# Shaping a nanobody against a VapC toxin

The nanobody covers a patch of helices and adjoining loops on a bacterial VapC family toxin, part of a type II toxin-antitoxin system. Nonpolar and charged side chains lie close together on this surface.

Target sequence: MTTLLLDTHIALWMLSEPDRLGVNARAAIARADNDVVLSVASVWEASIKAAQGRLRAPDSVWDELERSGVRLIPIERADAVEAASLPMHHRDPFDRMLVAQARERSAVLVTVDSWARAYEVRSLAANL

Starting nanobody: QVQLQESGGGLVQPGGSLTLSCAASGYTNSSFAYGWFRQAPGKENEGVAAIYGINGRTTYADSVKGRFTISRDNAKDTVYLRMNSLKPEDTAIYYCASITYPRGTLERKTYWGQGTQVTVSS

In silico complex, binder last:
Amino acid sequence: MTTLLLDTHIALWMLSEPDRLGVNARAAIARADNDVVLSVASVWEASIKAAQGRLRAPDSVWDELERSGVRLIPIERADAVEAASLPMHHRDPFDRMLVAQARERSAVLVTVDSWARAYEVRSLAANL
Amino acid sequence: QVQLQESGGGLVQPGGSLTLSCAASGYTNSSFAYGWFRQAPGKENEGVAAIYGINGRTTYADSVKGRFTISRDNAKDTVYLRMNSLKPEDTAIYYCASITYPRGTLERKTYWGQGTQVTVSS
Repeated sequence: MTTLLLDTHIALWMLSEPDRLGVNARAAIARADNDVVLSVASVWEASIKAAQGRLRAPDSVWDELERSGVRLIPIERADAVEAASLPMHHRDPFDRMLVAQARERSAVLVTVDSWARAYEVRSLAANL
Repeated sequence: QVQLQESGGGLVQPGGSLTLSCAASGYTNSSFAYGWFRQAPGKENEGVAAIYGINGRTTYADSVKGRFTISRDNAKDTVYLRMNSLKPEDTAIYYCASITYPRGTLERKTYWGQGTQVTVSS
């Protein structure tokens, strides 16, 4: 059983651009014994973009992802402490939170971003 | 841009079985989920079953759990609803739906078929 933590873009691809997911990511997400999770940090990031008019997203999208089998996870105190102590390889606080949450849970971070390799975190390329 | 065509409706006795088909064409690979909905005379439209594209997960209304099965054949772009142990209260027009989230927005867009009648009576 592997926990897969989706980055924000990958969760949005599942909704609106599923053809962008590569075979490896598709196979991993489709396995019944994998636990696919999305952080509330990604909900926060998407909500900021929606408030700025950069994204149109009704609240129901998060319910829809949960119905499809994605589990929302909260930010825990340990996640916040871990995120604050990460090396400054990448400045985006949402991405840093995802690294921390993946490390705290021994999860695989599903992303297309190469910067994740600078951190000690397991990752899966979403476009391969 | 998804077009949907239902088939397989008809008259069946209580306790019988029927399988509905929904042929999809157009941008079928962009659908997040396919669903079956039904509307009985004098009643509101109700969701019956859904199947999600990314992982094949299925969900069912409580009233049909254990009796109905939704499935999809990706090679044929066809969604099915196998209905067993049919009851008179299952009588309705059944609609296939494609649920999509267009690029550039996360606002749900639902494409509907024309419907197929299912009648359960002696």

All structures and outcomes here are computed, not measured. Numbering runs sequentially along each chain and follows no antibody scheme. Each mutant is made from, and compared with, the working design, the best so far.

## The surface around target L15 and P18

Binder Y101 rests against target L15, S16 and E64, while binder N29 and S30 graze target P18, and binder A33 has no lasting contact. Do N29Y, S30P, A33L and Y101F together improve affinity?

No, predicted affinity is steady, and the working design stays. F101 keeps target L15 and E64, so the ring may be what matters.

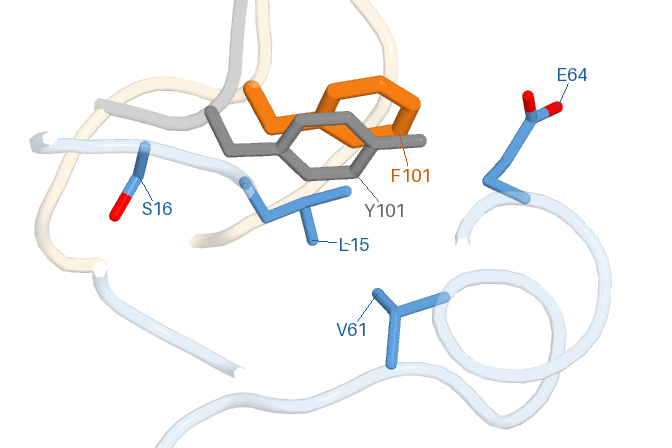
Y101F beside target L15, S16, V61 and E64, with the old side chain gray, the new one orange and the target blue. Only one of the repeated predictions is pictured each time, with dashes for its possible hydrogen bonds; the text goes by what most predictions agree on, which may be fewer bonds.

Binder F32 meets target M14, L15, E64 and S68; binder Y52 meets target R67 and S68; binder L106 meets target L12 and A57. Does combining S30N, F32E, Y52A and L106A help or hurt?

It hurts predicted binding badly, leaving no reliable pose. Losing three large nonpolar surfaces is a likely cause, though none can be singled out.

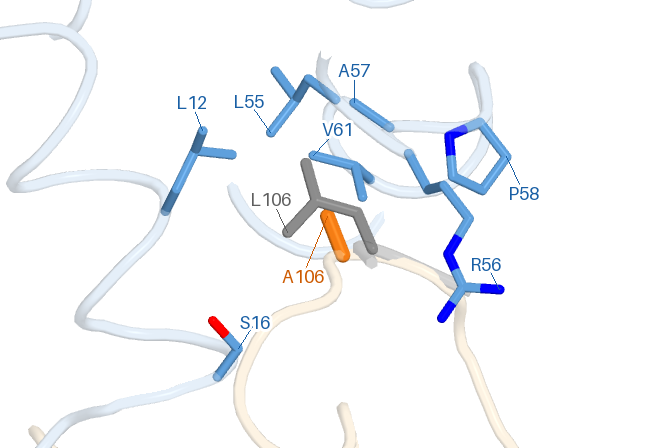
L106A among target L12, S16, L55 to P58 and V61.

If we make only N29Y, at the residue that grazes target P18, do we lose affinity?

Yes, predicted affinity falls. The tyrosine finds no steady partner, but the contacts do not otherwise explain the drop.

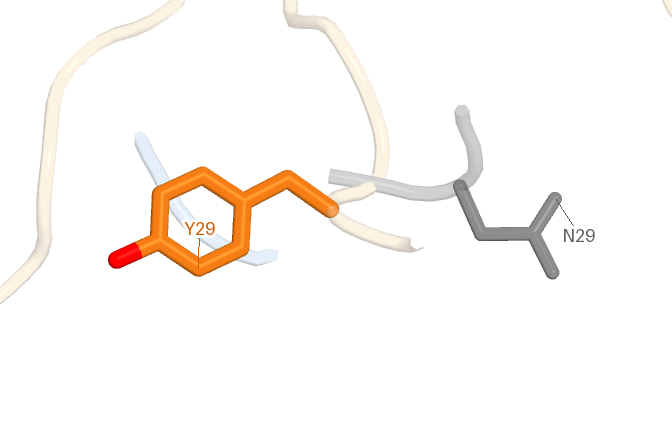
N29Y, with the old binder laid onto the new pose and no target residue near enough to draw.

Is the nanobody a worse binder after Y101R replaces the ring lying against target L15, S16 and E64?

Yes, it is predicted to bind far worse and cannot be placed with confidence. Despite the acidic E64 nearby, this site probably needs a ring against L15 more than a positive charge.

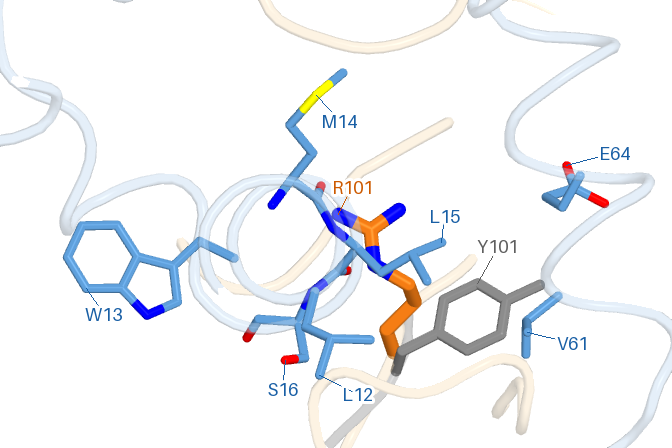
Y101R laid onto the earlier pose, near target L12 to S16, V61 and E64.

Binder F32, Y52 and Y101 together cover target L15, E64, S68 and their neighbours. Do F32T, Y52R and Y101D improve affinity?

No, predicted affinity drops sharply, and no dependable pose emerges. Polar replacements probably cover this surface poorly, and the new charges may be repelled by target R67 and E64.

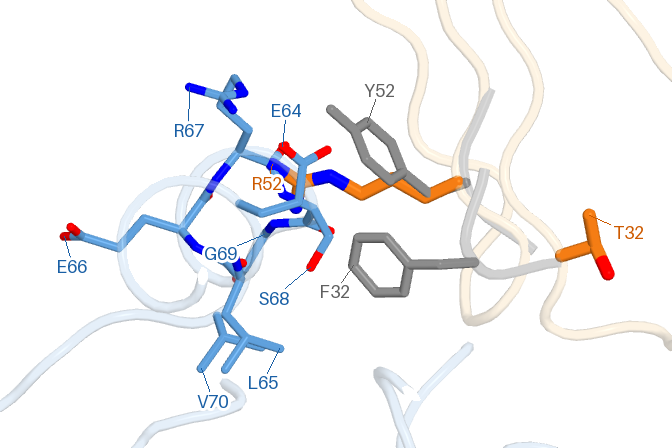
Y52R and F32T laid onto the earlier pose, beside target E64 to V70.

Y101F alone removes just the hydroxyl from the ring at target L15, S16 and E64. Does it help or hurt?

Neither, in the prediction, so the working design keeps Y101. F101 holds those contacts and adds target V61, while binder R57 trades packing against target S68 for a hydrogen bond to its backbone. The hydroxyl appears dispensable.

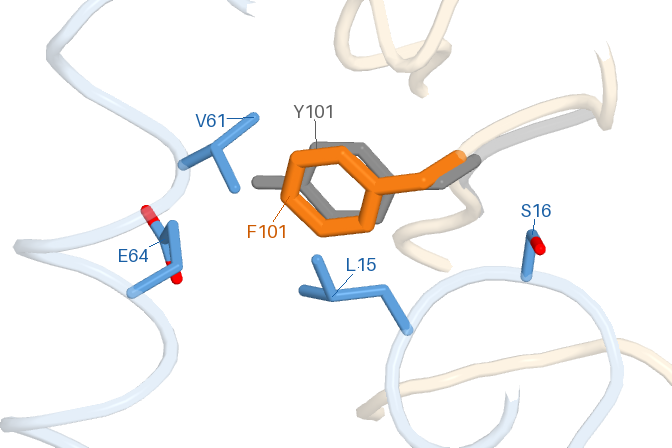
Y101F with target L15, S16, V61 and E64.

Binder F32 and Y101 share target L15, binder L106 touches target L12 and A57, and binder T59 brushes target R67. If we make F32R, T59F, Y101K and L106E, do we lose affinity?

Yes, predicted affinity falls steeply, with no trustworthy pose. Burying charges against nonpolar surface is generally costly, which may explain it.

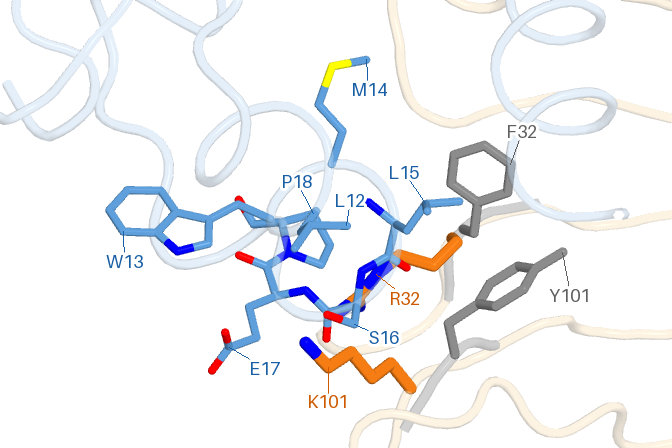
F32R and Y101K laid onto the earlier pose, along target L12 to P18.

## Target E17 and the surface under CDR2

Binder R103 forms a salt bridge with target E17. Is binding worse after R103G?

No, it is predicted to be better, and this mutant becomes the working design. G103 makes no steady contact, so the contacts do not explain the gain. Glycine may let CDR3 settle differently.

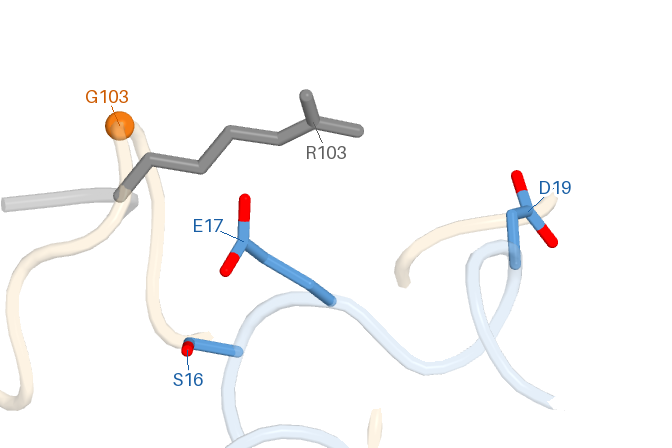
R103G near target S16, E17 and D19.

Binder I54 now touches target M14 and R26, and binder N55 hydrogen-bonds to the backbone of target S68. Binder Y101 hydrogen-bonds to target E64, and binder T105 skims target S16. Do I54V, N55T, Y101F and T105E improve affinity?

Yes, predicted affinity improves, and all four are carried forward. V54 nestles among target M14, P18, L21 and I29, T55 keeps the backbone bond while leaning on S68, and binder F32 gains target L65. A closer CDR2 fit may outweigh lost contacts with target G69 and L12, but no single mutation can take the credit.

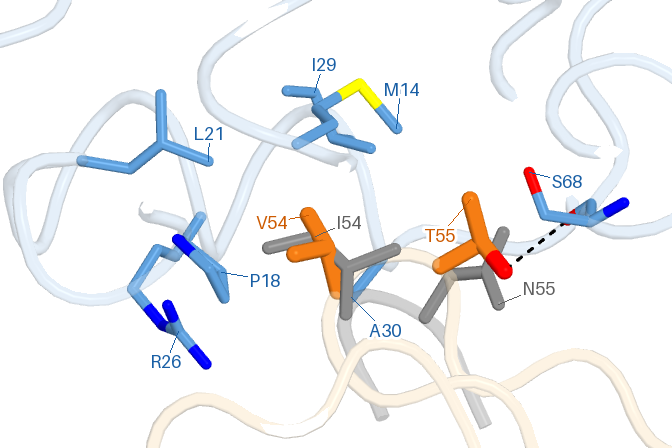
I54V and N55T among target M14, P18, L21, R26, I29, A30 and S68.

Binder V54 occupies that nonpolar patch, binder Y52 lies along target R67 and S68, and binder E105 grazes target R56 and P58. Do Y52E, V54Q and E105D help or hurt?

They hurt predicted binding greatly, and the pose becomes uncertain. Glutamine probably suits the patch poorly, and a possible charge pair with R67 may not replace a ring.

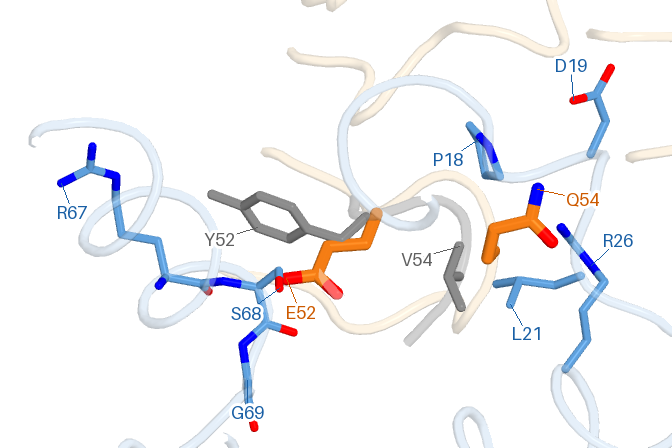
V54Q and Y52E laid onto the earlier pose, near target P18, L21, R26, R67 and S68.

## The target's R56 loop and E64 helix

Binder R57 hydrogen-bonds to the backbone of target E66 and R67, binder L106 touches target L15 and A57, and binder G103 skims target S16. Is binding worse after R57L, G103L and L106W, with V54I in the nonpolar patch?

Yes, it is predicted to be worse. W106 reaches target L12, L15, R56, P58 and V61, and L103 meets target E17. However, L57 loses the backbone bonds, and binder F32 loses target M14 and L65. Those losses may outweigh the new contacts.

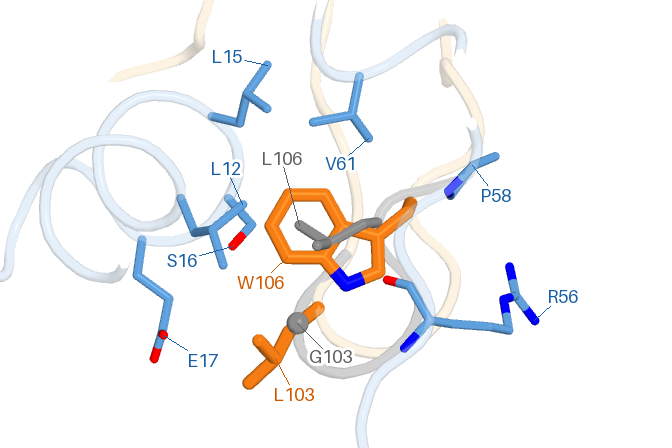
L106W and G103L with target L12, L15, S16, E17, R56, P58 and V61.

Binder E107 forms a salt bridge with target R56, binder S30 brushes target S16 and P18, and binder Y52 still covers target R67 and S68. Do S30I, Y52N and E107W improve affinity?

No, predicted affinity drops a long way, without a credible pose. The lost ring, the lost salt bridge or both could be responsible.

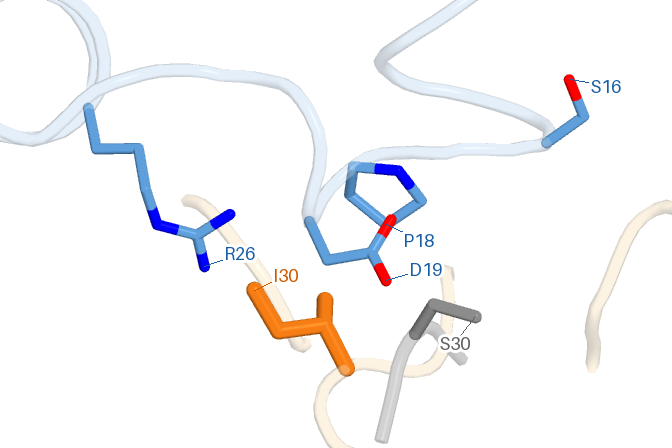
S30I laid onto the earlier pose, near target S16, P18, D19 and R26.

Binder R108 forms a salt bridge with target E64, and binder S31 grazes target P18. Do S31R and R108P, again with V54I in the nonpolar patch, help or hurt?

They hurt predicted binding, despite new CDR1 hydrogen bonds to the target backbone. R31 finds no partner, and proline gives up the salt bridge and may constrain CDR3. I54 keeps valine's contacts, yet binder F32 again loses target M14 and L65, hinting at crowding.

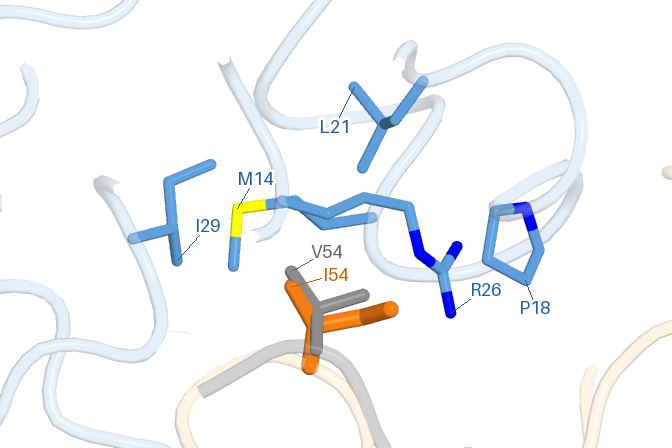
V54I among target M14, P18, L21, R26 and I29.

## CDR1 and its neighbours

Binder N29 currently has no steady contact, while binder S31 and G103 only skim target P18 and S16, respectively. If we make N29Y, S31A and G103R, do we lose affinity?

No, we gain predicted affinity, and all three enter the working design. Y29 hydrogen-bonds to target E17 and lies against E17, D19 and R20. R103 restores its salt bridge to E17, and binder S30 hydrogen-bonds to target D19. Earlier, N29Y alone was unfavorable and removing R103 was favorable, so these residues' value probably depends on their surroundings.

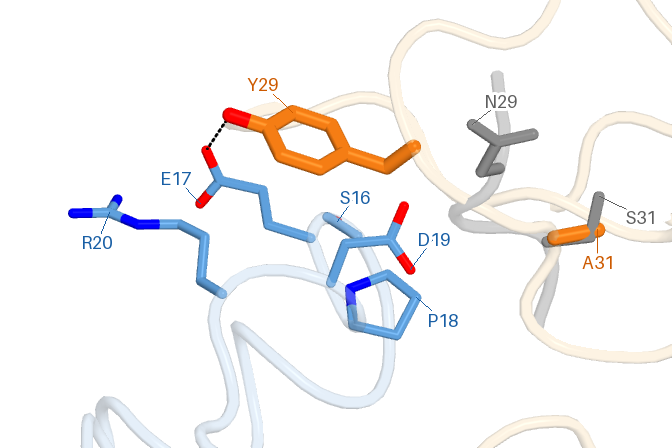
N29Y and S31A beside target S16 to R20, with the old binder laid onto the new pose.

Binder F32 touches target L15, E64, L65 and S68, binder G53 grazes target R26, and binder R57 holds the backbone of target E66 and R67. Is binding worse after F32I, G53R and R57H?

Yes, it is predicted to be far worse. I32 keeps only target L15 and E64, H57 lacks the backbone bonds, and R53 meets target P18. Binder Y29 also loses target E17 and D19, suggesting that the disturbance spreads.

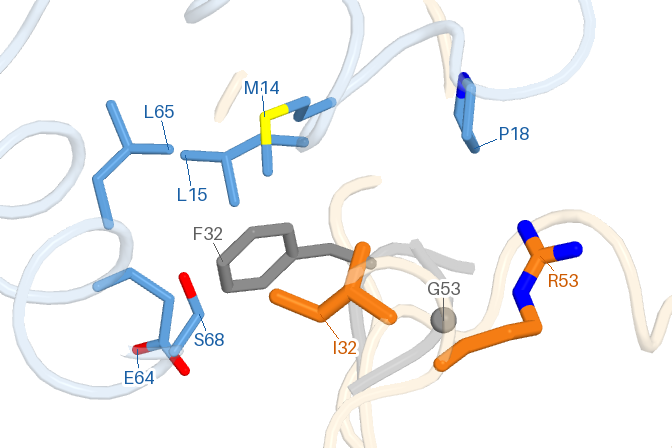
F32I and G53R with target M14, L15, P18, E64, L65 and S68.

## The whole interface

The best design carries N29Y, S31A, I54V, N55T, Y101F and T105E. It is predicted to bind far better than the start, with a confidently modelled interface.

Final nanobody: QVQLQESGGGLVQPGGSLTLSCAASGYTYSAFAYGWFRQAPGKENEGVAAIYGVTGRTTYADSVKGRFTISRDNAKDTVYLRMNSLKPEDTAIYYCASITFPRGELERKTYWGQGTQVTVSS

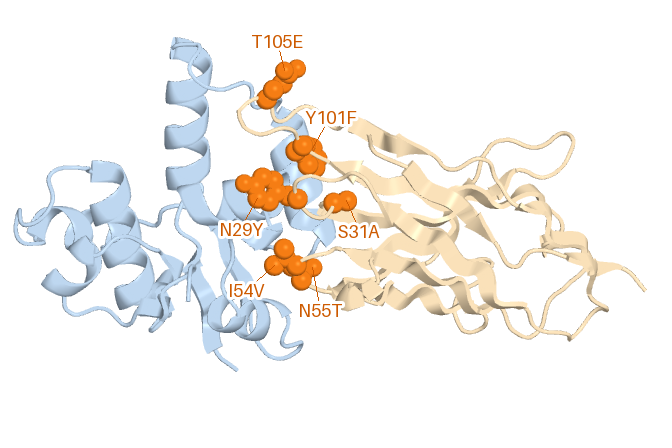
The final complex, with the target pale blue, the binder pale orange and side chains that differ from the start as orange spheres.

The predictions favor aromatic rings at binder positions 32, 52 and 101, covering target L15 and the helix from E64 to S68. Only 101 is tested alone, and there phenylalanine and tyrosine both serve. They also favor compact, nonpolar V54 against target M14, P18, L21 and I29, with binder T55 and R57 hydrogen-bonding to the target backbone.

Around this core, the favored design places binder L106 against the target's R56 loop and pairs binder E107 with target R56 and binder R108 with target E64. Binder Y29 and R103 engage target E17, though their benefit appears to depend on context. The predictions argue most strongly against charged or small polar replacements for the three core rings, since every mutant carrying one fares far worse.